A leucine on a β-strand of the target, with a histidine beside it and an isoleucine on a nearby strand, lay at the middle of the surface covered by this 93-residue minibinder. The target was D-galactoside-specific lectin isoform X1 from zebrafish (Danio rerio), possibly just one domain of it. All structures here were models, and every outcome was a prediction drawn from the modelled interface, with nothing measured.

Target sequence: MLLNFGLLISYVPDDYNLMFAKTVVICEGHLGVVKCGPMSGIVIFDANYGRTDNTTCLRRPHRRHLNTNCTSPNTLDIVTKSCAGRHCILAASNDVFSDPCIGTRKYLKVVFGCAGYDR

Starting binder: VSEEAKEVFKAILAALLEAAAKMPPEDQKNVVKILGSAKSFEDFKKMVLGEDGDEDEPSPFDSLVQLFVSEGLMSPEEAAKRREEAKKALEAQ

This is the structural model for those sequences.
Amino acid sequence: MLLNFGLLISYVPDDYNLMFAKTVVICEGHLGVVKCGPMSGIVIFDANYGRTDNTTCLRRPHRRHLNTNCTSPNTLDIVTKSCAGRHCILAASNDVFSDPCIGTRKYLKVVFGCAGYDR
Amino acid sequence: VSEEAKEVFKAILAALLEAAAKMPPEDQKNVVKILGSAKSFEDFKKMVLGEDGDEDEPSPFDSLVQLFVSEGLMSPEEAAKRREEAKKALEAQ
């Protein structure tokens, strides 16, 4: 008796959801939410707390010299662990990620997708 | 800063912390880190007012309250009430 007839037709990998990567930007001092639908889990593709441009989370462009080579190598690991389910709240804070560049207004940028089916 | 304004801020912070306690523990830790950065009335004032002159960017307080509404931890009506209380407390000082 082949027990897998129903299982063979039910399985489509969630690779389709990975084709629609989403980006969240959270300015320093703020909270942000990363969530997927009820049948999806979060997959973190990339994350950085710091600054890699001169426009994001700035009220006035280039009023000051900014460090645009500001990266925190632990960001991806920290965010991946915080967002292991289908929902997480992230704080863009030096207390969470350490300060990779003192004196530069920072932001948390997360690139993620939703893995589409029950865990 | 008037004692009335200080009591309003304490009441608002207490309400936010009580709402945050309903979250999963990991999310609660991150919320508390943002709230804990408001150690003085001046810190809370900056949280409510945000940076000068950019009305297109929500303040940290506005972002927090809006997140609480979206997560079902606070009604839209309570959020509006807390925003108005904070605004009035800052005007009264």

Binder helices 2 and 4 met over that leucine, the target's L31, while the loop between them reached toward the target's R59 and R105. Each trial made one mutation in the binder and was compared with the parent, meaning the best design up to that point.

The first trial was S70T, in helix 4, where the serine had no consistent contact with the target. The mutation was predicted to be tolerated, and the parent was kept. The threonine only grazed the target's K35, while binder E57 picked up a contact with target R59 and binder E71 one with target V33. An extra methyl group at the rim probably buried too little surface to matter.

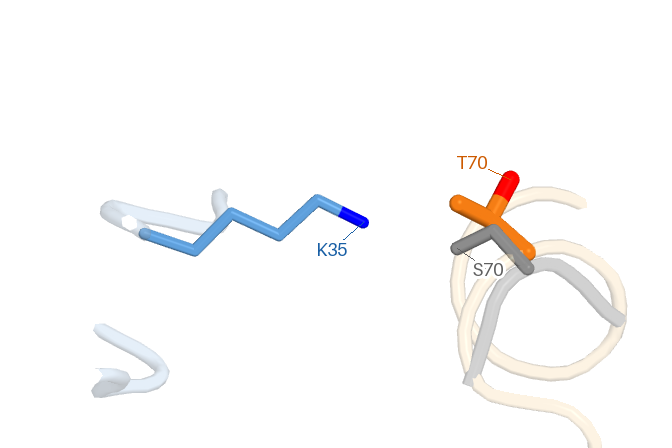
S70T beside the target's K35, with the old side chain in gray, the new one in orange and target residues in blue. Dashes in these pictures mark polar contacts in a single prediction; the discussion ignores those that don't recur across predictions.

M23V shortened and branched a loop residue that rested against the target's I89. The variant ranked about level with the parent and was not retained. Valine still reached I89, and new contacts appeared from binder V31 to target I89 and from binder E71 to target V33. A smaller hydrophobic side chain was apparently enough to cover this spot.

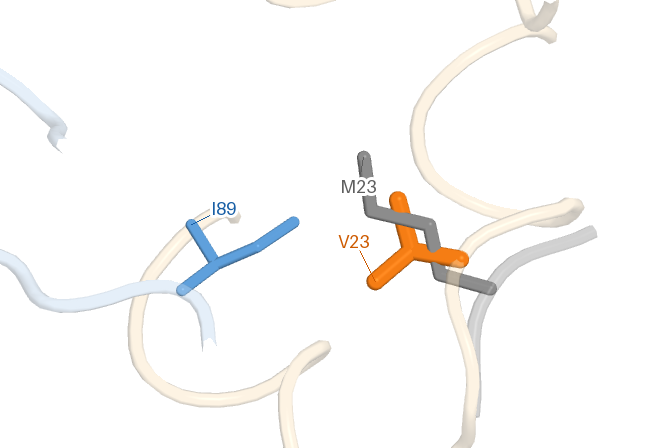
M23V and the target's I89.

I34V removed one carbon from a helix 2 isoleucine that lay across the target's G29, L31 and A91. This gave a poorer predicted binder, which could not be placed on the target with confidence. Glycine and alanine offer little side chain to meet, so the binder probably needed the full reach of isoleucine to fill the space next to L31.

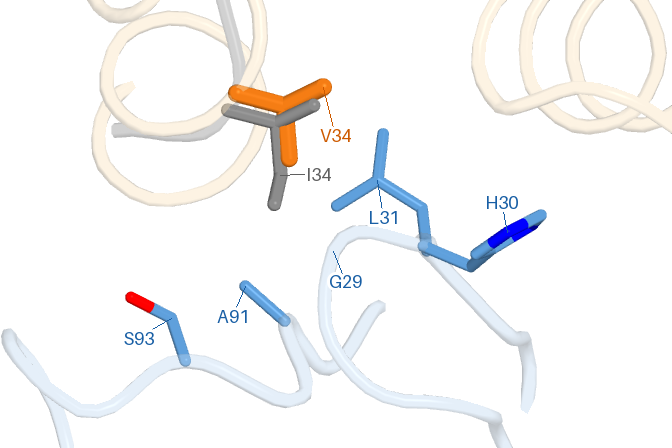
I34V with the target's G29, H30, L31, A91 and S93.

V31W put the largest side chain in place of a helix 2 valine that touched the target's L31. The variant ranked far worse, and its position on the target became uncertain. With binder I34, L64 and L67 already gathered around the same leucine, there was probably no room for an indole ring.

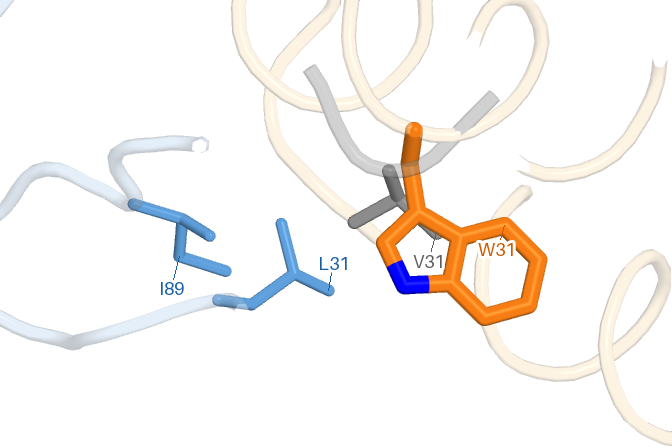
V31W, laid onto the parent's pose, with the target's L31 and I89.

In K33I, a helix 2 lysine that leaned on the target's V96 became isoleucine. The mutation was computed to be unfavorable, and no reliable binding arrangement emerged. A hydrophobic partner for a valine might seem a natural match, but isoleucine is bulky close to the backbone and may have crowded the target where a flexible lysine could bend away.

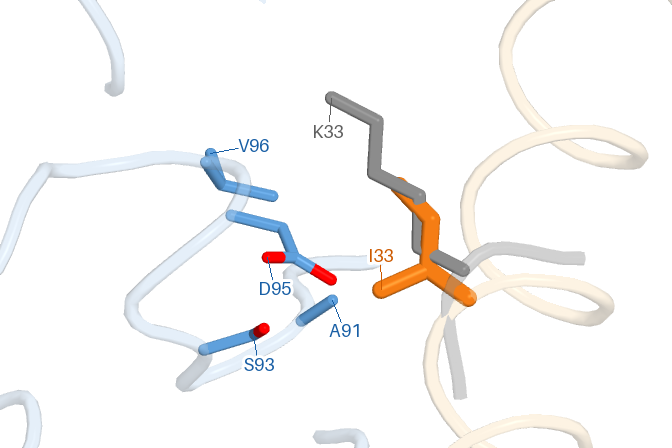
K33I with the target's A91, S93, D95 and V96.

E51R reversed the charge of a loop glutamate that lay against the target's R59. The predicted binding was essentially unchanged, so the parent stayed. The arginine settled against the target's R105, bringing like charges close together. Any repulsion may have been offset by that contact, or softened by solvent at the edge of the site.

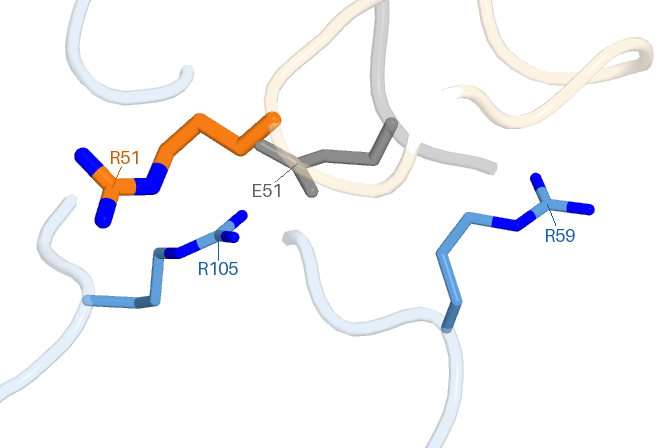
E51R with the target's R59 and R105.

E71I replaced a helix 4 glutamate that formed a salt bridge with the target's K35 and both touched and hydrogen-bonded to its H87. The modelled interface deteriorated sharply, leaving no dependable pose. Isoleucine can neither pair with a charge nor accept a hydrogen bond, so the loss of these polar links was the likely cause.

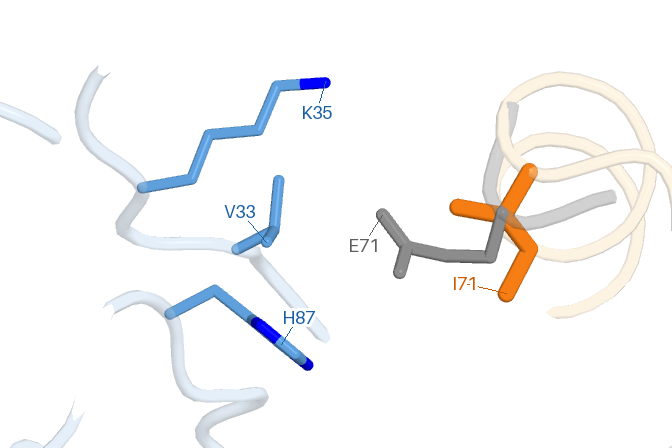
E71I with the target's V33, K35 and H87.

S59E lengthened and charged a loop serine that just brushed the target's H30. The variant ranked worse, and where it sat on the target was unclear. The target's nearby arginines evidently did not make another acid welcome, and the contacts gave no explanation. A serine just ahead of a helix often caps it, so the mutation may have unsettled the start of binder helix 4.

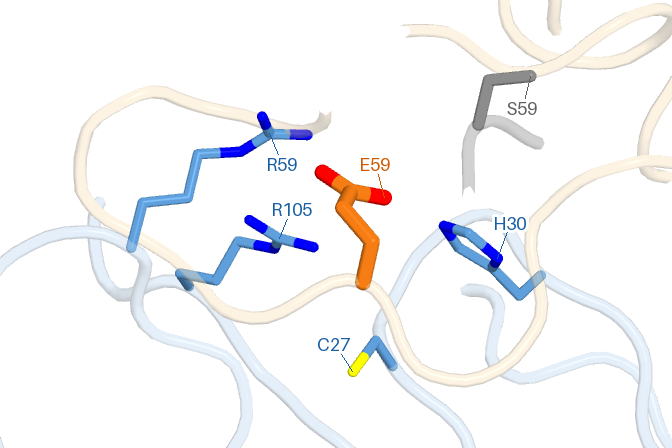
S59E, laid onto the parent's pose, with the target's C27, H30, R59 and R105.

K33A cut the lysine that leaned on the target's V96 back to a methyl group. The result was a far better predicted binder, and it became the parent. The alanine made only light contact with the target's S93, D95 and V96. Elsewhere, binder N30 gained a contact with target L90 and binder E57 one with target R59, while binder S63 lost its hydrogen bond to target H30. Together with K33I, this suggested that the position benefited from smallness more than from hydrophobic bulk. Alanine favors helices and may also have let helix 2 sit more snugly.

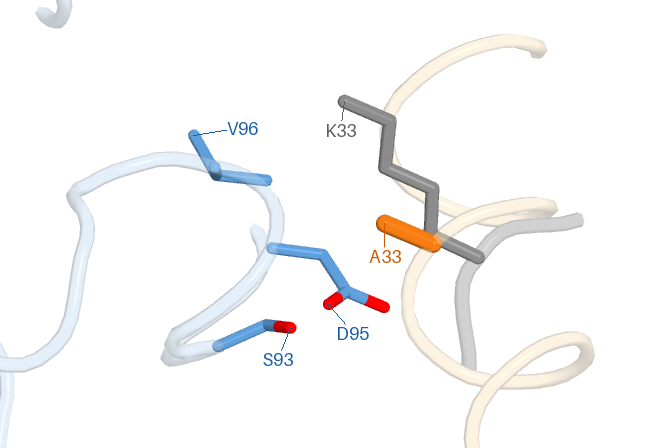
K33A with the target's S93, D95 and V96.

S63N altered a helix 4 serine that, in the new parent, only skimmed the target's H30. The modelled interface improved, and the mutation was carried forward alongside K33A. The asparagine lay against H30 and hydrogen-bonded to the backbone of the target's L31, and binder P58 also came into contact with H30. The longer amide probably reached a backbone group that serine could not. This seemed to outweigh losses at the target's R59, which gave up a salt bridge with binder D54 and a contact with binder E57.

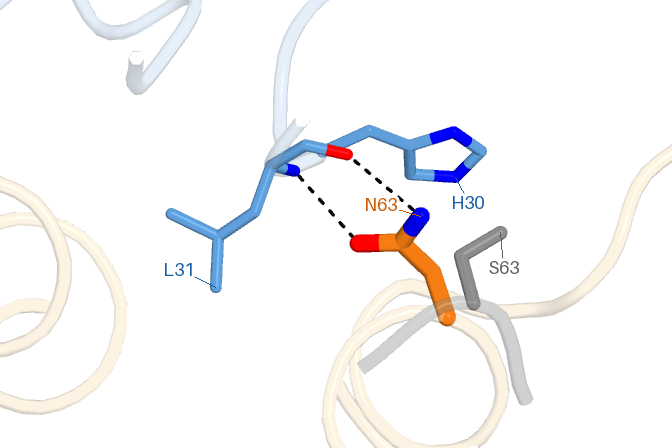
S63N with the target's H30 and L31.

E71A truncated the helix 4 glutamate, whose steady link in this parent was a hydrogen bond to the target's H87. It was predicted to be severely damaging. The alanine had no lasting contact with the target, and the contacts of binder P58 with target H30 and binder L67 with target G32 disappeared too. Since both a small and a bulky nonpolar replacement had fared badly, the carboxylate probably helped hold helix 4 in place.

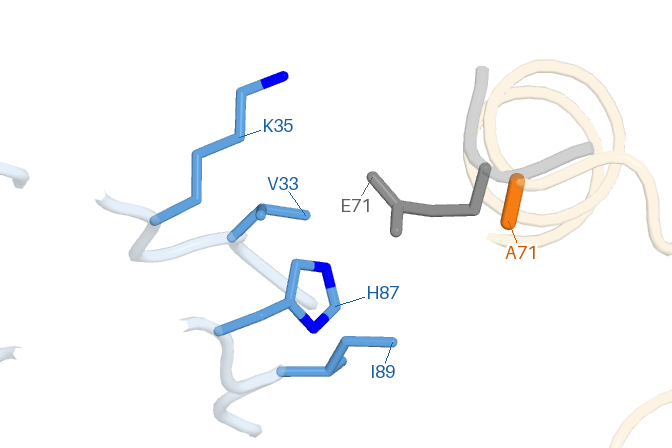
E71A with the target's V33, K35, H87 and I89.

With I34A, the isoleucine spanning the target's G29, L31 and A91 was reduced to alanine. The variant ranked far below the parent. Alanine kept only the contact with L31, and binder N30 lost touch with the target's L90 and A91. As with I34V, a shorter side chain probably left a gap. The substitution that had helped at binder position 33 thus had the opposite effect one residue along.

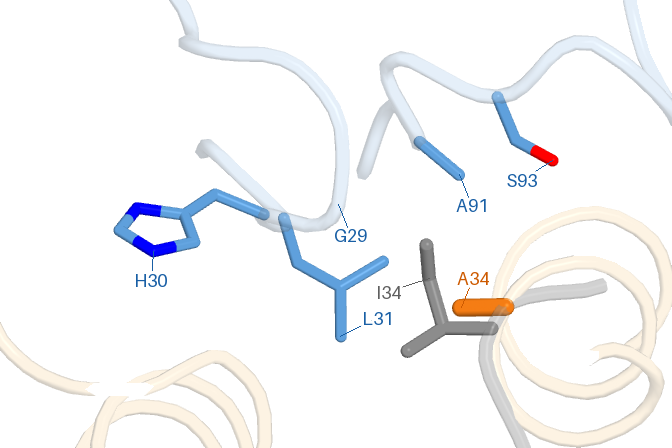
I34A with the target's G29, H30, L31, A91 and S93.

D27F exchanged a helix 2 aspartate for an aromatic ring. The aspartate had contacted the target's C88 and I89 and hydrogen-bonded to the backbone of I89. The mutation was computed to be strongly unfavorable. Phenylalanine touched the target's H87, C88 and I89 but could not make the hydrogen bond. Binder E57 gained a hydrogen bond to target H30 and binder N63 a contact with target L31, yet binder P58, L64 and L67 lost their contacts with target H30, L31 and G32, respectively. The ring probably left a backbone group without a partner and shifted the binder's seating.

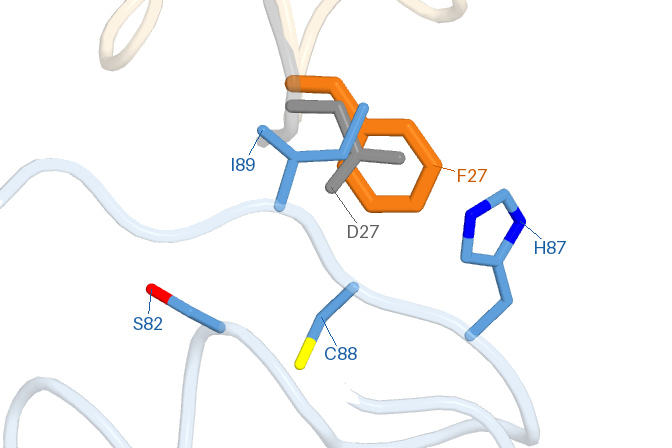
D27F with the target's S82, H87, C88 and I89.

M23L placed leucine at the loop position where methionine rested against the target's I89. This was predicted to be advantageous, and the variant became the parent. Leucine kept the I89 contact, and binder E71 gained one with target V33. M23V had produced that same gain without ranking better, so the contacts did not explain the difference. Leucine, longer than valine and less flexible than methionine, may simply have fitted better, although the valine was tried in an earlier parent.

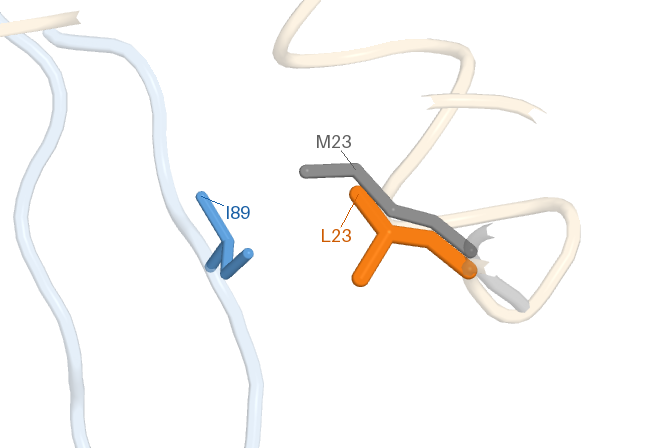
M23L and the target's I89.

E26S shortened a helix 2 glutamate that lay against the target's S82. The ranking hardly moved, and the parent was retained. The serine stayed in contact with S82 and formed hydrogen bonds to its backbone and to the target's R86. These bonds were probably exposed enough that they did little more than replace bonds to water.

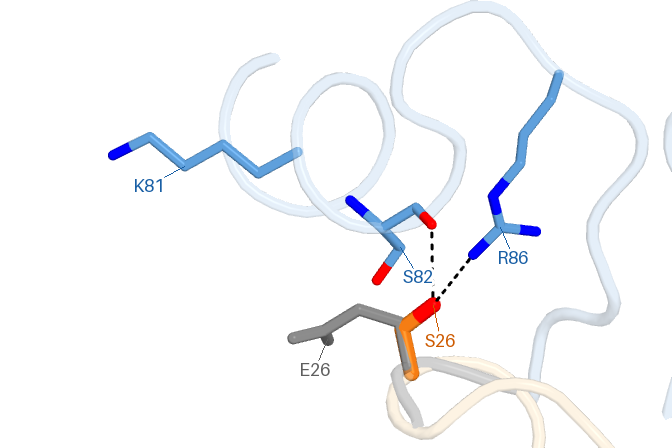
E26S with the target's K81, S82 and R86.

N30M replaced a helix 2 asparagine that hydrogen-bonded to the target's S82 and to the backbone of its I89, while also touching its L90 and A91. The variant was a much poorer predicted binder, with no trustworthy placement on the target. Methionine might have suited the nonpolar neighbors, but it could not stand in for the amide's hydrogen bonds, and its length may have added crowding.

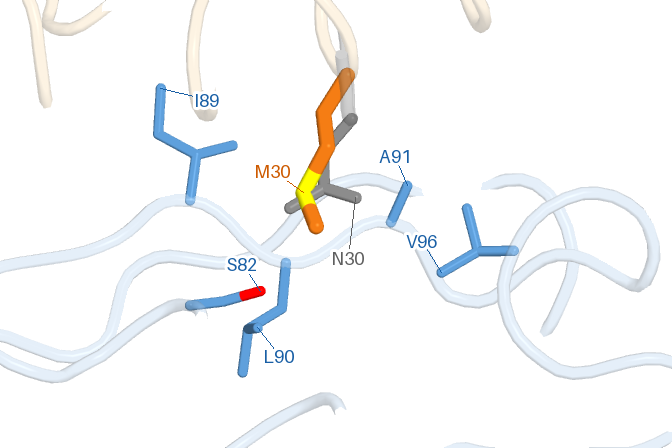
N30M with the target's S82, I89, L90, A91 and V96.

The best design overall was M23L+K33A+S63N. It ranked far better than the starting binder, and its interface was predicted with confidence.

Final binder: VSEEAKEVFKAILAALLEAAAKLPPEDQKNVVAILGSAKSFEDFKKMVLGEDGDEDEPSPFDNLVQLFVSEGLMSPEEAAKRREEAKKALEAQ

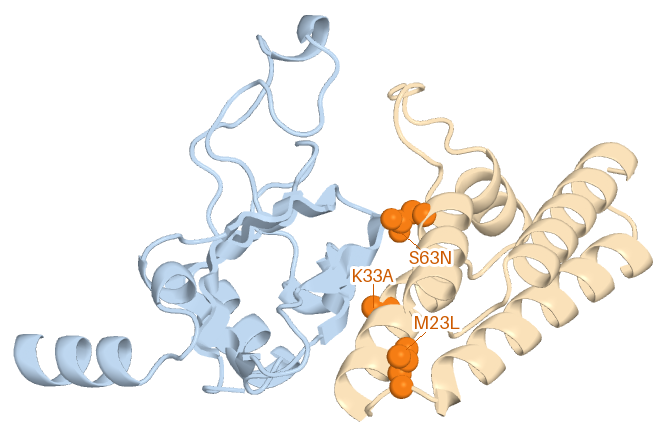
The final complex, with the target in pale blue, the binder in pale orange and the side chains that differ from the start as orange spheres.

Taken together, the predictions favored a closely fitted aliphatic center. Binder V31, I34, L64 and L67 surrounded the target's L31, and binder L23 and L67 covered its I89. Size mattered in both directions, since binder position 34 preferred isoleucine to anything shorter that was tried, while position 31 did not accommodate tryptophan. At binder position 33, facing the target's V96, alanine was favored over lysine or isoleucine.

Around that center, the predictions favored polar side chains with specific partners. Binder D27 and N30 bonded to the backbone of target I89, with D27 also pairing with target R86 and N30 with target S82 in the final model. Binder N63 reached the backbone of target L31, and binder E71 bonded to target H87. Binder positions 26, 51 and 70 each accepted the one substitution tried, without gain. The changes to avoid, by these models, were nonpolar replacements at binder positions 27, 30 and 71, shrinking position 34, adding bulk at position 31, and putting glutamate at position 59.